User: The target is an Rha family transcriptional regulator from Xenorhabdus.

Target sequence: MKLVKTNKTTLPVTEAPTMTSLEMVDYINADRKAKAEAEGLTFPCKKYKKLRHSDFTKKVPKVLGEGCAKNFSYPIRNQQNGEIYPGYKFPKRESCLMAMSYKLRYSIT

Starting minibinder: DDDEVLEVLRKVGDRAYDLLEKNGLPKTKMIFFSFGFGAKFAAEMKKQPEEPTEETIEALAEKMEKFLMEFMKENQ

Structure prediction before any mutation:
Amino acid sequence: MKLVKTNKTTLPVTEAPTMTSLEMVDYINADRKAKAEAEGLTFPCKKYKKLRHSDFTKKVPKVLGEGCAKNFSYPIRNQQNGEIYPGYKFPKRESCLMAMSYKLRYSIT
Amino acid sequence: DDDEVLEVLRKVGDRAYDLLEKNGLPKTKMIFFSFGFGAKFAAEMKKQPEEPTEETIEALAEKMEKFLMEFMKENQ
């Protein structure tokens, strides 16, 4: 039994999952990285590509609808250059629906 | 058709969310099970007829709810 696969489920250890688009992307990439490493692969790789935040944010209006997505817009400032780019901060239902739109391998138990 | 798949996802996913919420799960577990839903949903959508009906959508929703109940039981 591989302990790493059964014990690695979220970035926050004890807190509720984060609801920003950045935090969801980090969750997805952490999961992909863990799976790549369990298979002896580096991350990113052809099987486990790194999800870009822009790819996630482009998907949001498609999954939630344009009107709904607008309600959760939360623009992000790049700390290095001060540029502002699209982002989201979701309530629990919408964060779950976004998660449901992604294909991630779940642990076998 | 992506729009059609997304409409099915919204309908079935909304029911799945209600099931997860009724089980009183912390937010972390709700997100974890929502990602598990996504993998199973994608697999089940490949099996669906090209033209979904209200009846096939209902059957899919029931199958996904059963999957989540079993998944939650396995990850207590």

Model: Every structure and binding outcome discussed here is computed rather than measured.

User: The first variant pairs p.Asp2Glu with p.Asp14Thr. Binder Asp2 has no steady target contact, while Asp14 forms a salt bridge with target Arg93. Is it expected to keep, gain or lose binding?

Model: Likely to keep it, so the starting design remains the parent sequence. Glu2 grazes target Lys62, and Thr14 hydrogen-bonds to target Arg93. Binder Asp18 also loses its salt bridge to that arginine, suggesting these charge pairs are replaceable.

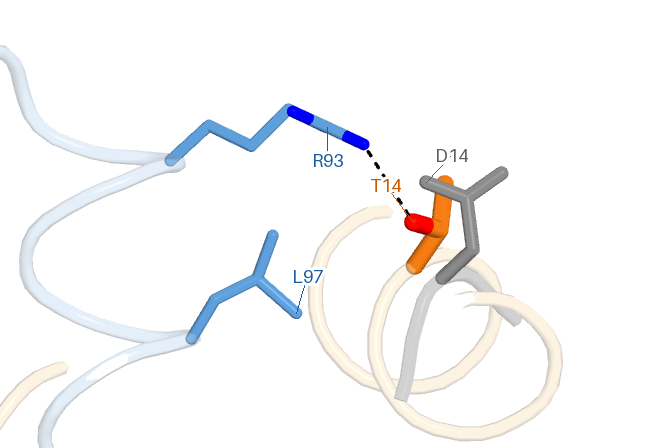
The p.Asp14Thr swap, with the old side chain gray, the new one orange, and target Arg93 and Leu97 blue. Throughout, dashed lines are the polar contacts of just the one model drawn; the discussion ignores those that don't recur across predictions.

User: Binder Leu25, in a loop, makes no lasting target contact, and Lys27, on helix 2, brushes target Ala16 and Met19. Before I order p.Leu25Val with p.Lys27Phe, does the pair hurt binding?

Model: No, it is predicted to help, and this variant becomes the parent sequence. Phe27 lies against target Pro17, Thr18, Met19, Lys92 and Ser95, while Val25 stays out of contact. Covering that partly nonpolar patch with a ring probably explains the gain, though neither swap is tested alone.

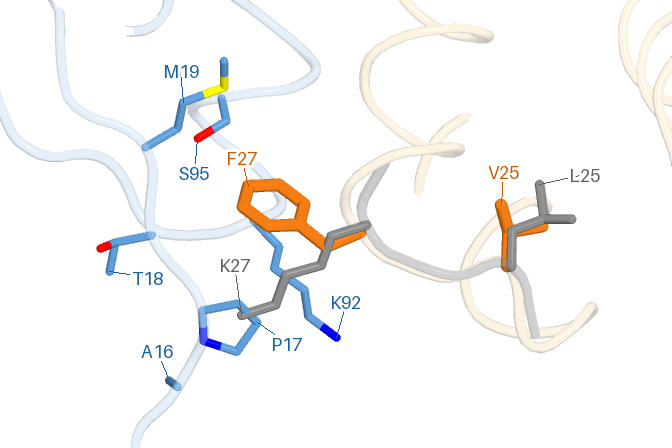
The p.Lys27Phe and p.Leu25Val swaps, with target Pro17, Thr18, Met19, Lys92 and Ser95.

User: Tyr17, on binder helix 1, rests against target Lys92, Arg93 and Cys96. Tell me plainly whether p.Tyr17Phe helps or harms.

Model: Neither, really, in the prediction, so Tyr17 stays. Phenylalanine meets the same residues, which suggests the hydroxyl adds little.

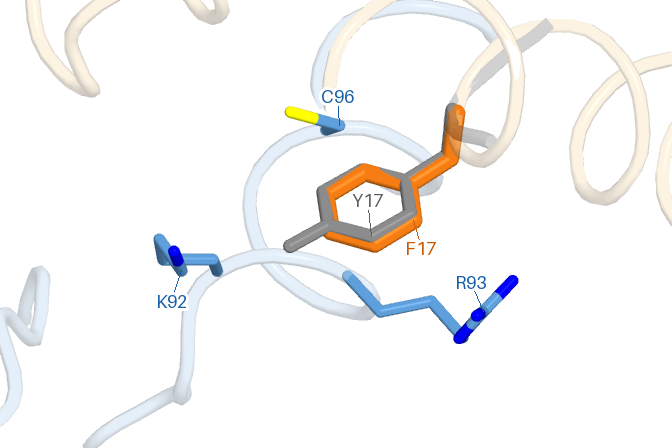
The p.Tyr17Phe swap, with target Lys92, Arg93 and Cys96.

User: On binder helix 2, Ser34 sits against target Cys96 and Met100, and Ala42 against target Lys103. Predict the consequence of p.Ser34Thr plus p.Ala42Val for engagement.

Model: Probably weaker engagement, so both are dropped. The modelled partners are unchanged and do not explain the loss. Both new residues are beta-branched, which may suit the helix poorly or crowd a close fit.

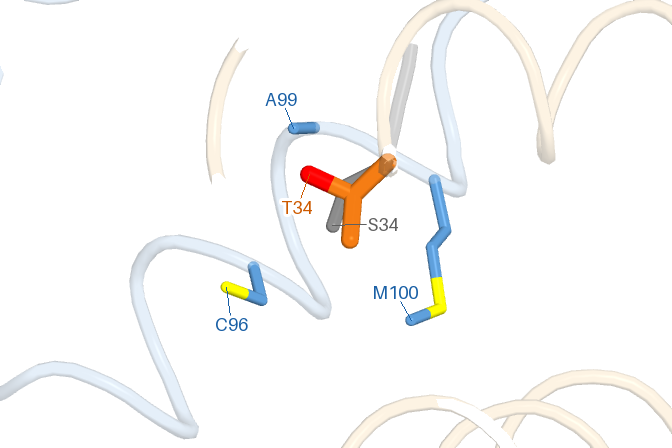
The p.Ser34Thr swap, with target Cys96, Ala99 and Met100.

User: Glu21, on binder helix 1, forms a salt bridge with target Lys92. Is p.Glu21Leu expected to keep, gain or lose binding?

Model: Likely to keep it, and the parent sequence stands. Leu21 only skims that lysine, and binder Asp18 loses its bridge to target Arg93. These bridges may contribute little, as is common where water competes for the charges.

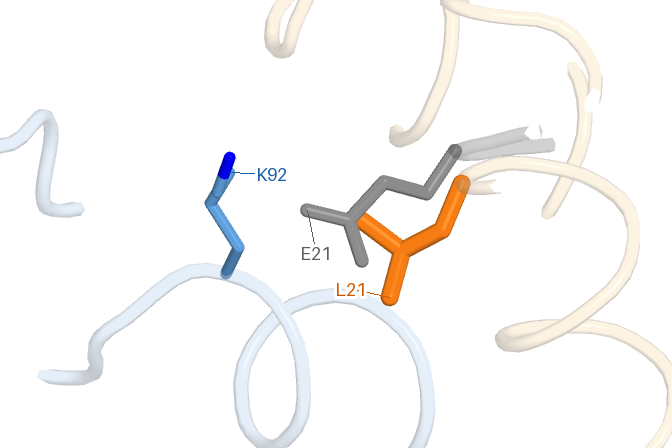
The p.Glu21Leu swap, with target Lys92.

User: Binder Asp14 holds target Arg93 through a salt bridge and a backbone hydrogen bond. Before p.Asp14Glu goes on the order sheet, does it hurt binding?

Model: No, it is predicted to be essentially neutral, and Asp14 stays. The longer Glu14 only brushes target Arg93 and Leu97, again suggesting that this bridge is dispensable.

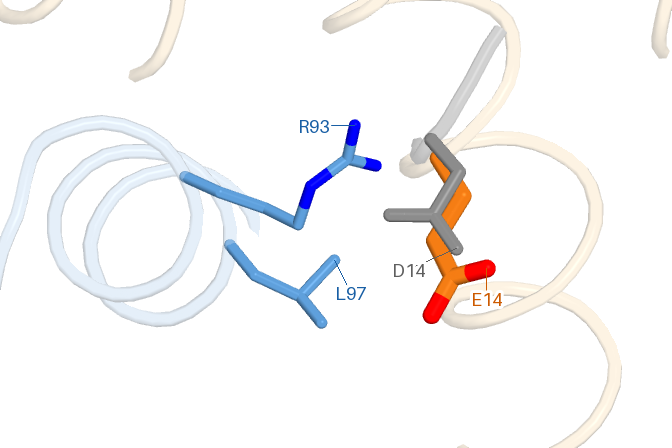
The p.Asp14Glu swap, with target Arg93 and Leu97.

User: Phe35, on binder helix 2, contacts target Tyr27, Ile28, Ala99, Tyr102 and Leu104. Plainly, does p.Phe35Leu help or harm?

Model: It helps predicted binding and joins the parent sequence. Leu35 trades target Tyr102 and Leu104 for Asp31, keeping the rest. Binder Thr28 gains a backbone hydrogen bond to target Tyr27, and binder Ser34 now reaches target Ala99. The smaller side chain may let the helix settle more snugly.

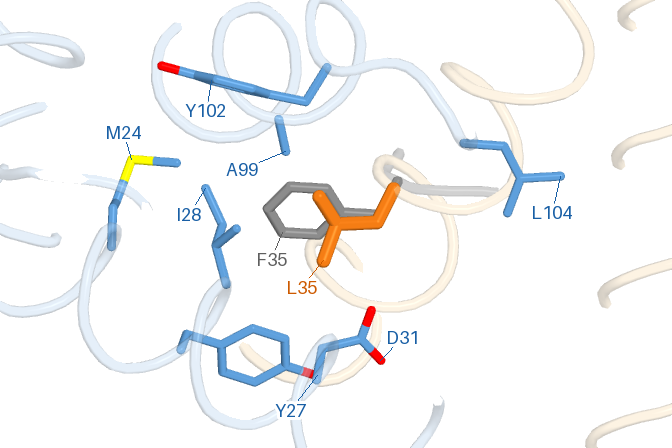
The p.Phe35Leu swap, with target Tyr27, Ile28, Asp31, Ala99, Tyr102 and Leu104.

User: Binder Leu35 now nestles among target Tyr27, Ile28, Asp31 and Ala99. Predict what p.Leu35Tyr does to engagement.

Model: Weaker engagement is expected, so Leu35 stays. Tyr35 keeps those partners except Asp31, and binder Ser34 loses target Ala99. With both phenylalanine and tyrosine trailing leucine, an aromatic ring seems too bulky or rigid here.

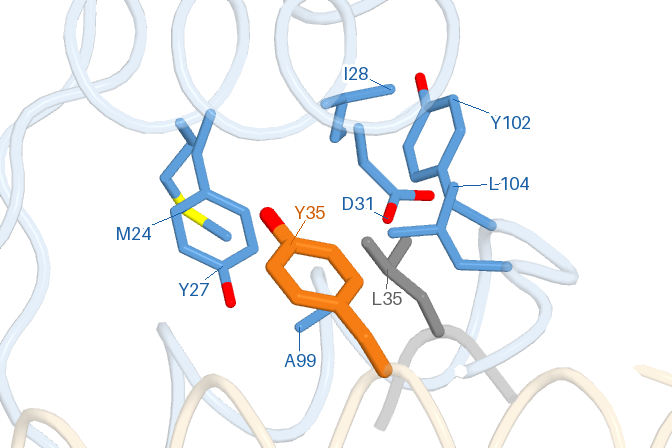
The p.Leu35Tyr swap, with target Tyr27, Ile28, Asp31 and Ala99.

User: Binder Tyr17 covers target Lys92, Arg93 and Cys96, and binder Ser34 meets target Cys96, Ala99 and Met100. Should p.Tyr17Asp with p.Ser34His keep, gain or lose binding?

Model: It is predicted to lose a great deal, and neither swap is kept. Asp17 merely grazes target Arg93 and Cys96, while His34 loses target Ala99. Binder Leu6 and Arg10 lose contacts with target Lys62, and binder Val12 and Phe41 pick up target Met100, among other changes. Removing a ring and enlarging a small residue may shift the whole binder, but their effects cannot be separated.

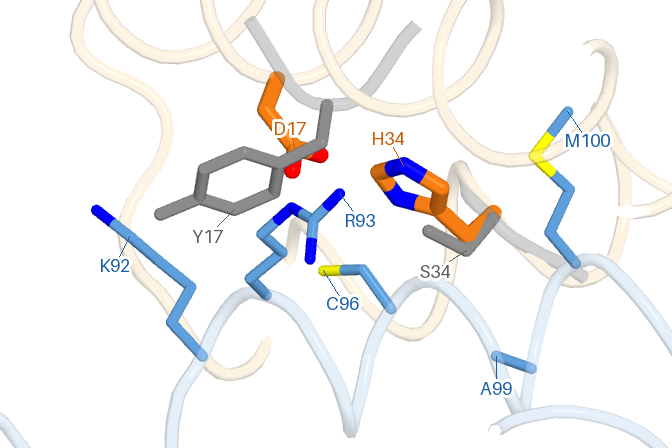
The p.Ser34His and p.Tyr17Asp swaps, with target Lys92, Arg93, Cys96, Ala99 and Met100.

User: Binder Leu20 lightly touches target Cys96, and binder Ala39 skims target Tyr102, Lys103 and Leu104. Before I order p.Leu20Ala with p.Ala39Arg, does the pair hurt?

Model: Yes, predicted binding suffers, so the parent sequence stands. Ala20 has no steady contact and Arg39 only brushes target Tyr102 and Tyr106, although binder Val25 gains a backbone hydrogen bond to target Lys92. Lost leucine bulk on helix 1, or a positive charge near target Lys103, could be responsible.

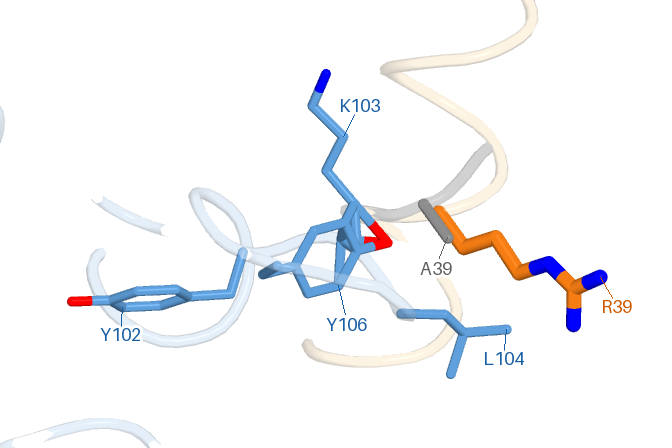
The p.Ala39Arg swap, with target Tyr102, Lys103, Leu104 and Tyr106.

User: Leu6, on binder helix 1, leans on target Lys62. Tell me plainly whether p.Leu6Tyr helps or harms.

Model: Neither, as modelled, so Leu6 stays. Tyr6 spreads over target Lys59, Lys62 and Val63, and binder Arg10 reaches target Leu64. Extra contact with flexible lysines may simply be worth little.

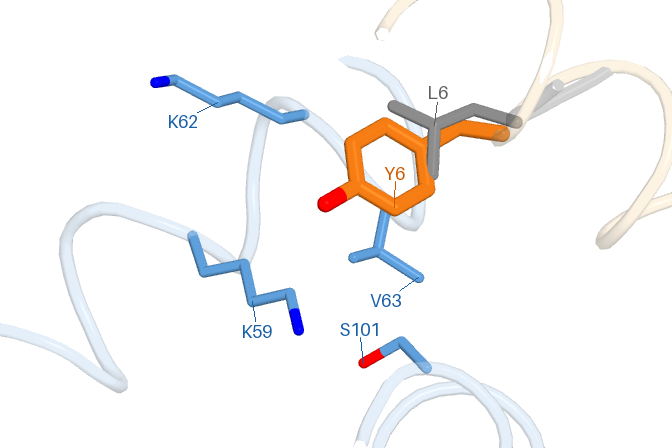
The p.Leu6Tyr swap, with target Lys59, Lys62 and Val63.

User: Binder Ala42 rests on target Lys103. Predict the consequence of p.Ala42Gly for engagement.

Model: No real change is expected, and Ala42 stays. Gly42 hardly reaches that lysine, so the methyl contact appears unimportant.

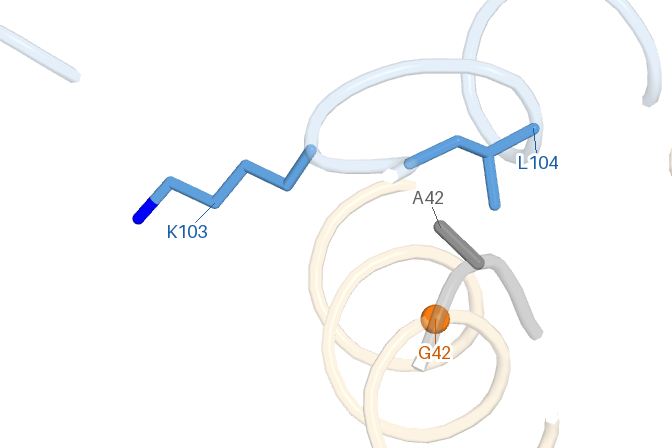
The p.Ala42Gly swap, with target Lys103 and Leu104.

User: Ala39, on binder helix 2, has only faint contact with target Tyr102, Lys103 and Leu104. Is p.Ala39Gln expected to keep, gain or lose binding?

Model: Likely to keep it, leaving the parent sequence unchanged. Gln39 settles against target Lys103 while binder Ser34 loses target Ala99, and these changes may cancel.

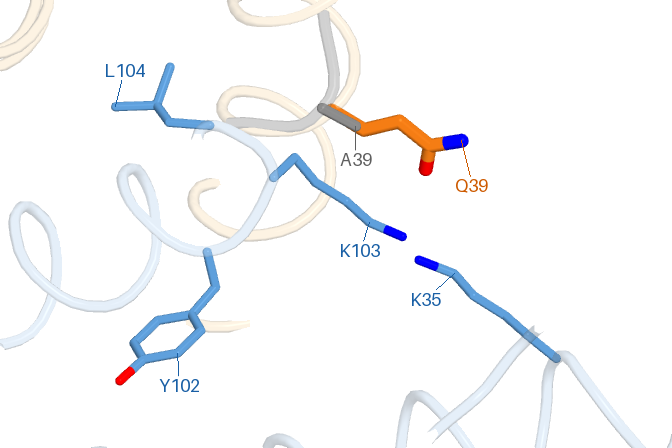
The p.Ala39Gln swap, with target Tyr102, Lys103 and Leu104.

User: Binder Phe27 covers target Pro17, Thr18, Met19, Lys92 and Ser95, and binder Met30 meets target Lys92 and Cys96. Before I order p.Phe27Gln with p.Met30Trp, does the pair hurt?

Model: Yes, predicted binding suffers badly, and both are dropped. Gln27 offers just a hydrogen bond to the backbone of target Thr18, while Trp30 adds target Pro17. Binder Ile31 trades target Cys96 for Ala99, and more distant contacts rearrange too. Losing the ring's packing is a plausible cause, but the bulky tryptophan may also displace helix 2.

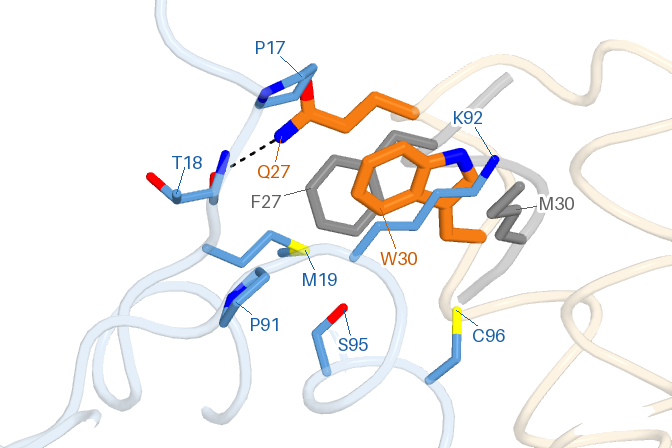
The p.Phe27Gln and p.Met30Trp swaps, with target Pro17, Thr18, Met19, Lys92 and Cys96.

User: Returning to binder Leu6, against target Lys62, does p.Leu6Phe help or harm?

Model: Neither, by prediction, so it is not kept. Like tyrosine, Phe6 contacts target Lys59, Lys62 and Val63, and binder Arg10 gains target Leu64. This site seems to accept a ring without rewarding it.

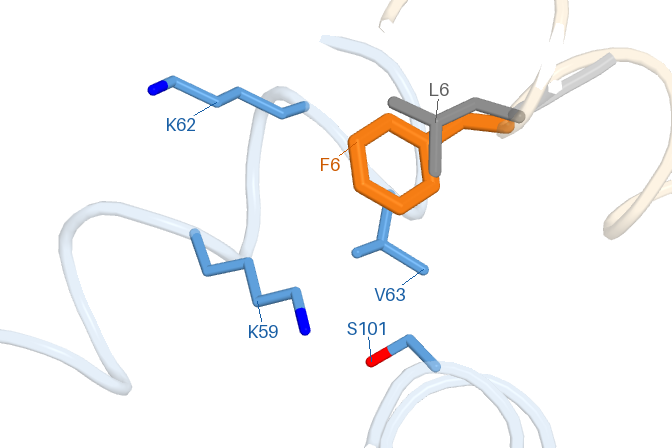
The p.Leu6Phe swap, with target Lys59, Lys62 and Val63.

User: With binder Leu6 on target Lys62 and binder Ala39 brushing target Tyr102, Lys103 and Leu104, predict engagement for p.Leu6Tyr plus p.Ala39Gln.

Model: Modelled engagement is about the same, so the parent sequence stands. Tyr6 and binder Arg10 make the same added contacts as before, but Gln39 finds no steady partner, and binder Thr28 loses its hydrogen bond to target Tyr27. The two neutral swaps appear not to reinforce each other.

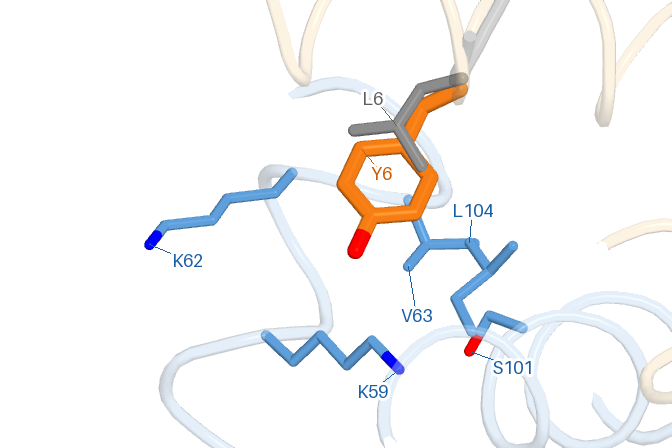
The p.Leu6Tyr swap, with target Lys59, Lys62, Val63, Ser101 and Leu104.

User: Which design is best overall?

Model: The one carrying p.Leu25Val, p.Lys27Phe and p.Phe35Leu. It is predicted to bind far better than the start, with a confidently modelled interface.

Its sequence: DDDEVLEVLRKVGDRAYDLLEKNGVPFTKMIFFSLGFGAKFAAEMKKQPEEPTEETIEALAEKMEKFLMEFMKENQ

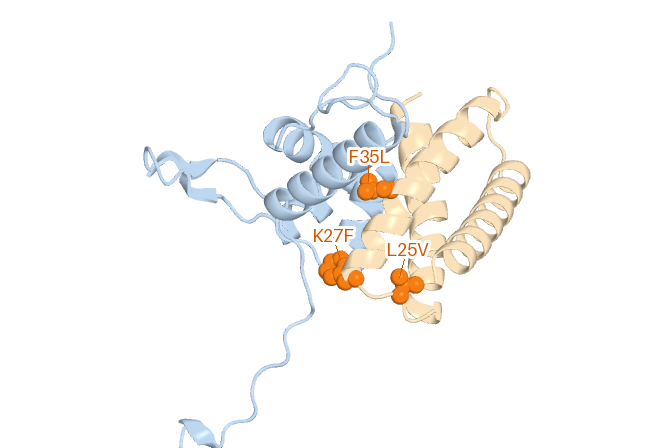
The final complex, with the target pale blue, the binder pale orange, and side chains that differ from the start as orange spheres.

User: What does this target want from a binder?

Model: The predictions favor well-fitted nonpolar packing along binder helix 2. That means phenylalanine at position 27, against target Pro17 through Met19, and leucine at 35, against target Tyr27, Ile28 and Ala99. Between them, binder Met30, Ile31 and a small Ser34 gather around target Cys96, joined from helix 1 by an aromatic ring at 17. Binder Leu9 and Phe37, never varied, cover target Met100.

Salt bridges to target Lys92 and Arg93 seem negotiable, and extra contact from binder positions 6 or 39 brings no predicted gain. The predictions argue against aromatic rings at binder position 35. On the evidence of paired swaps only, they also discourage removing the rings at 17 or 27, enlarging 30 or 34, and combining alanine at 20 with arginine at 39.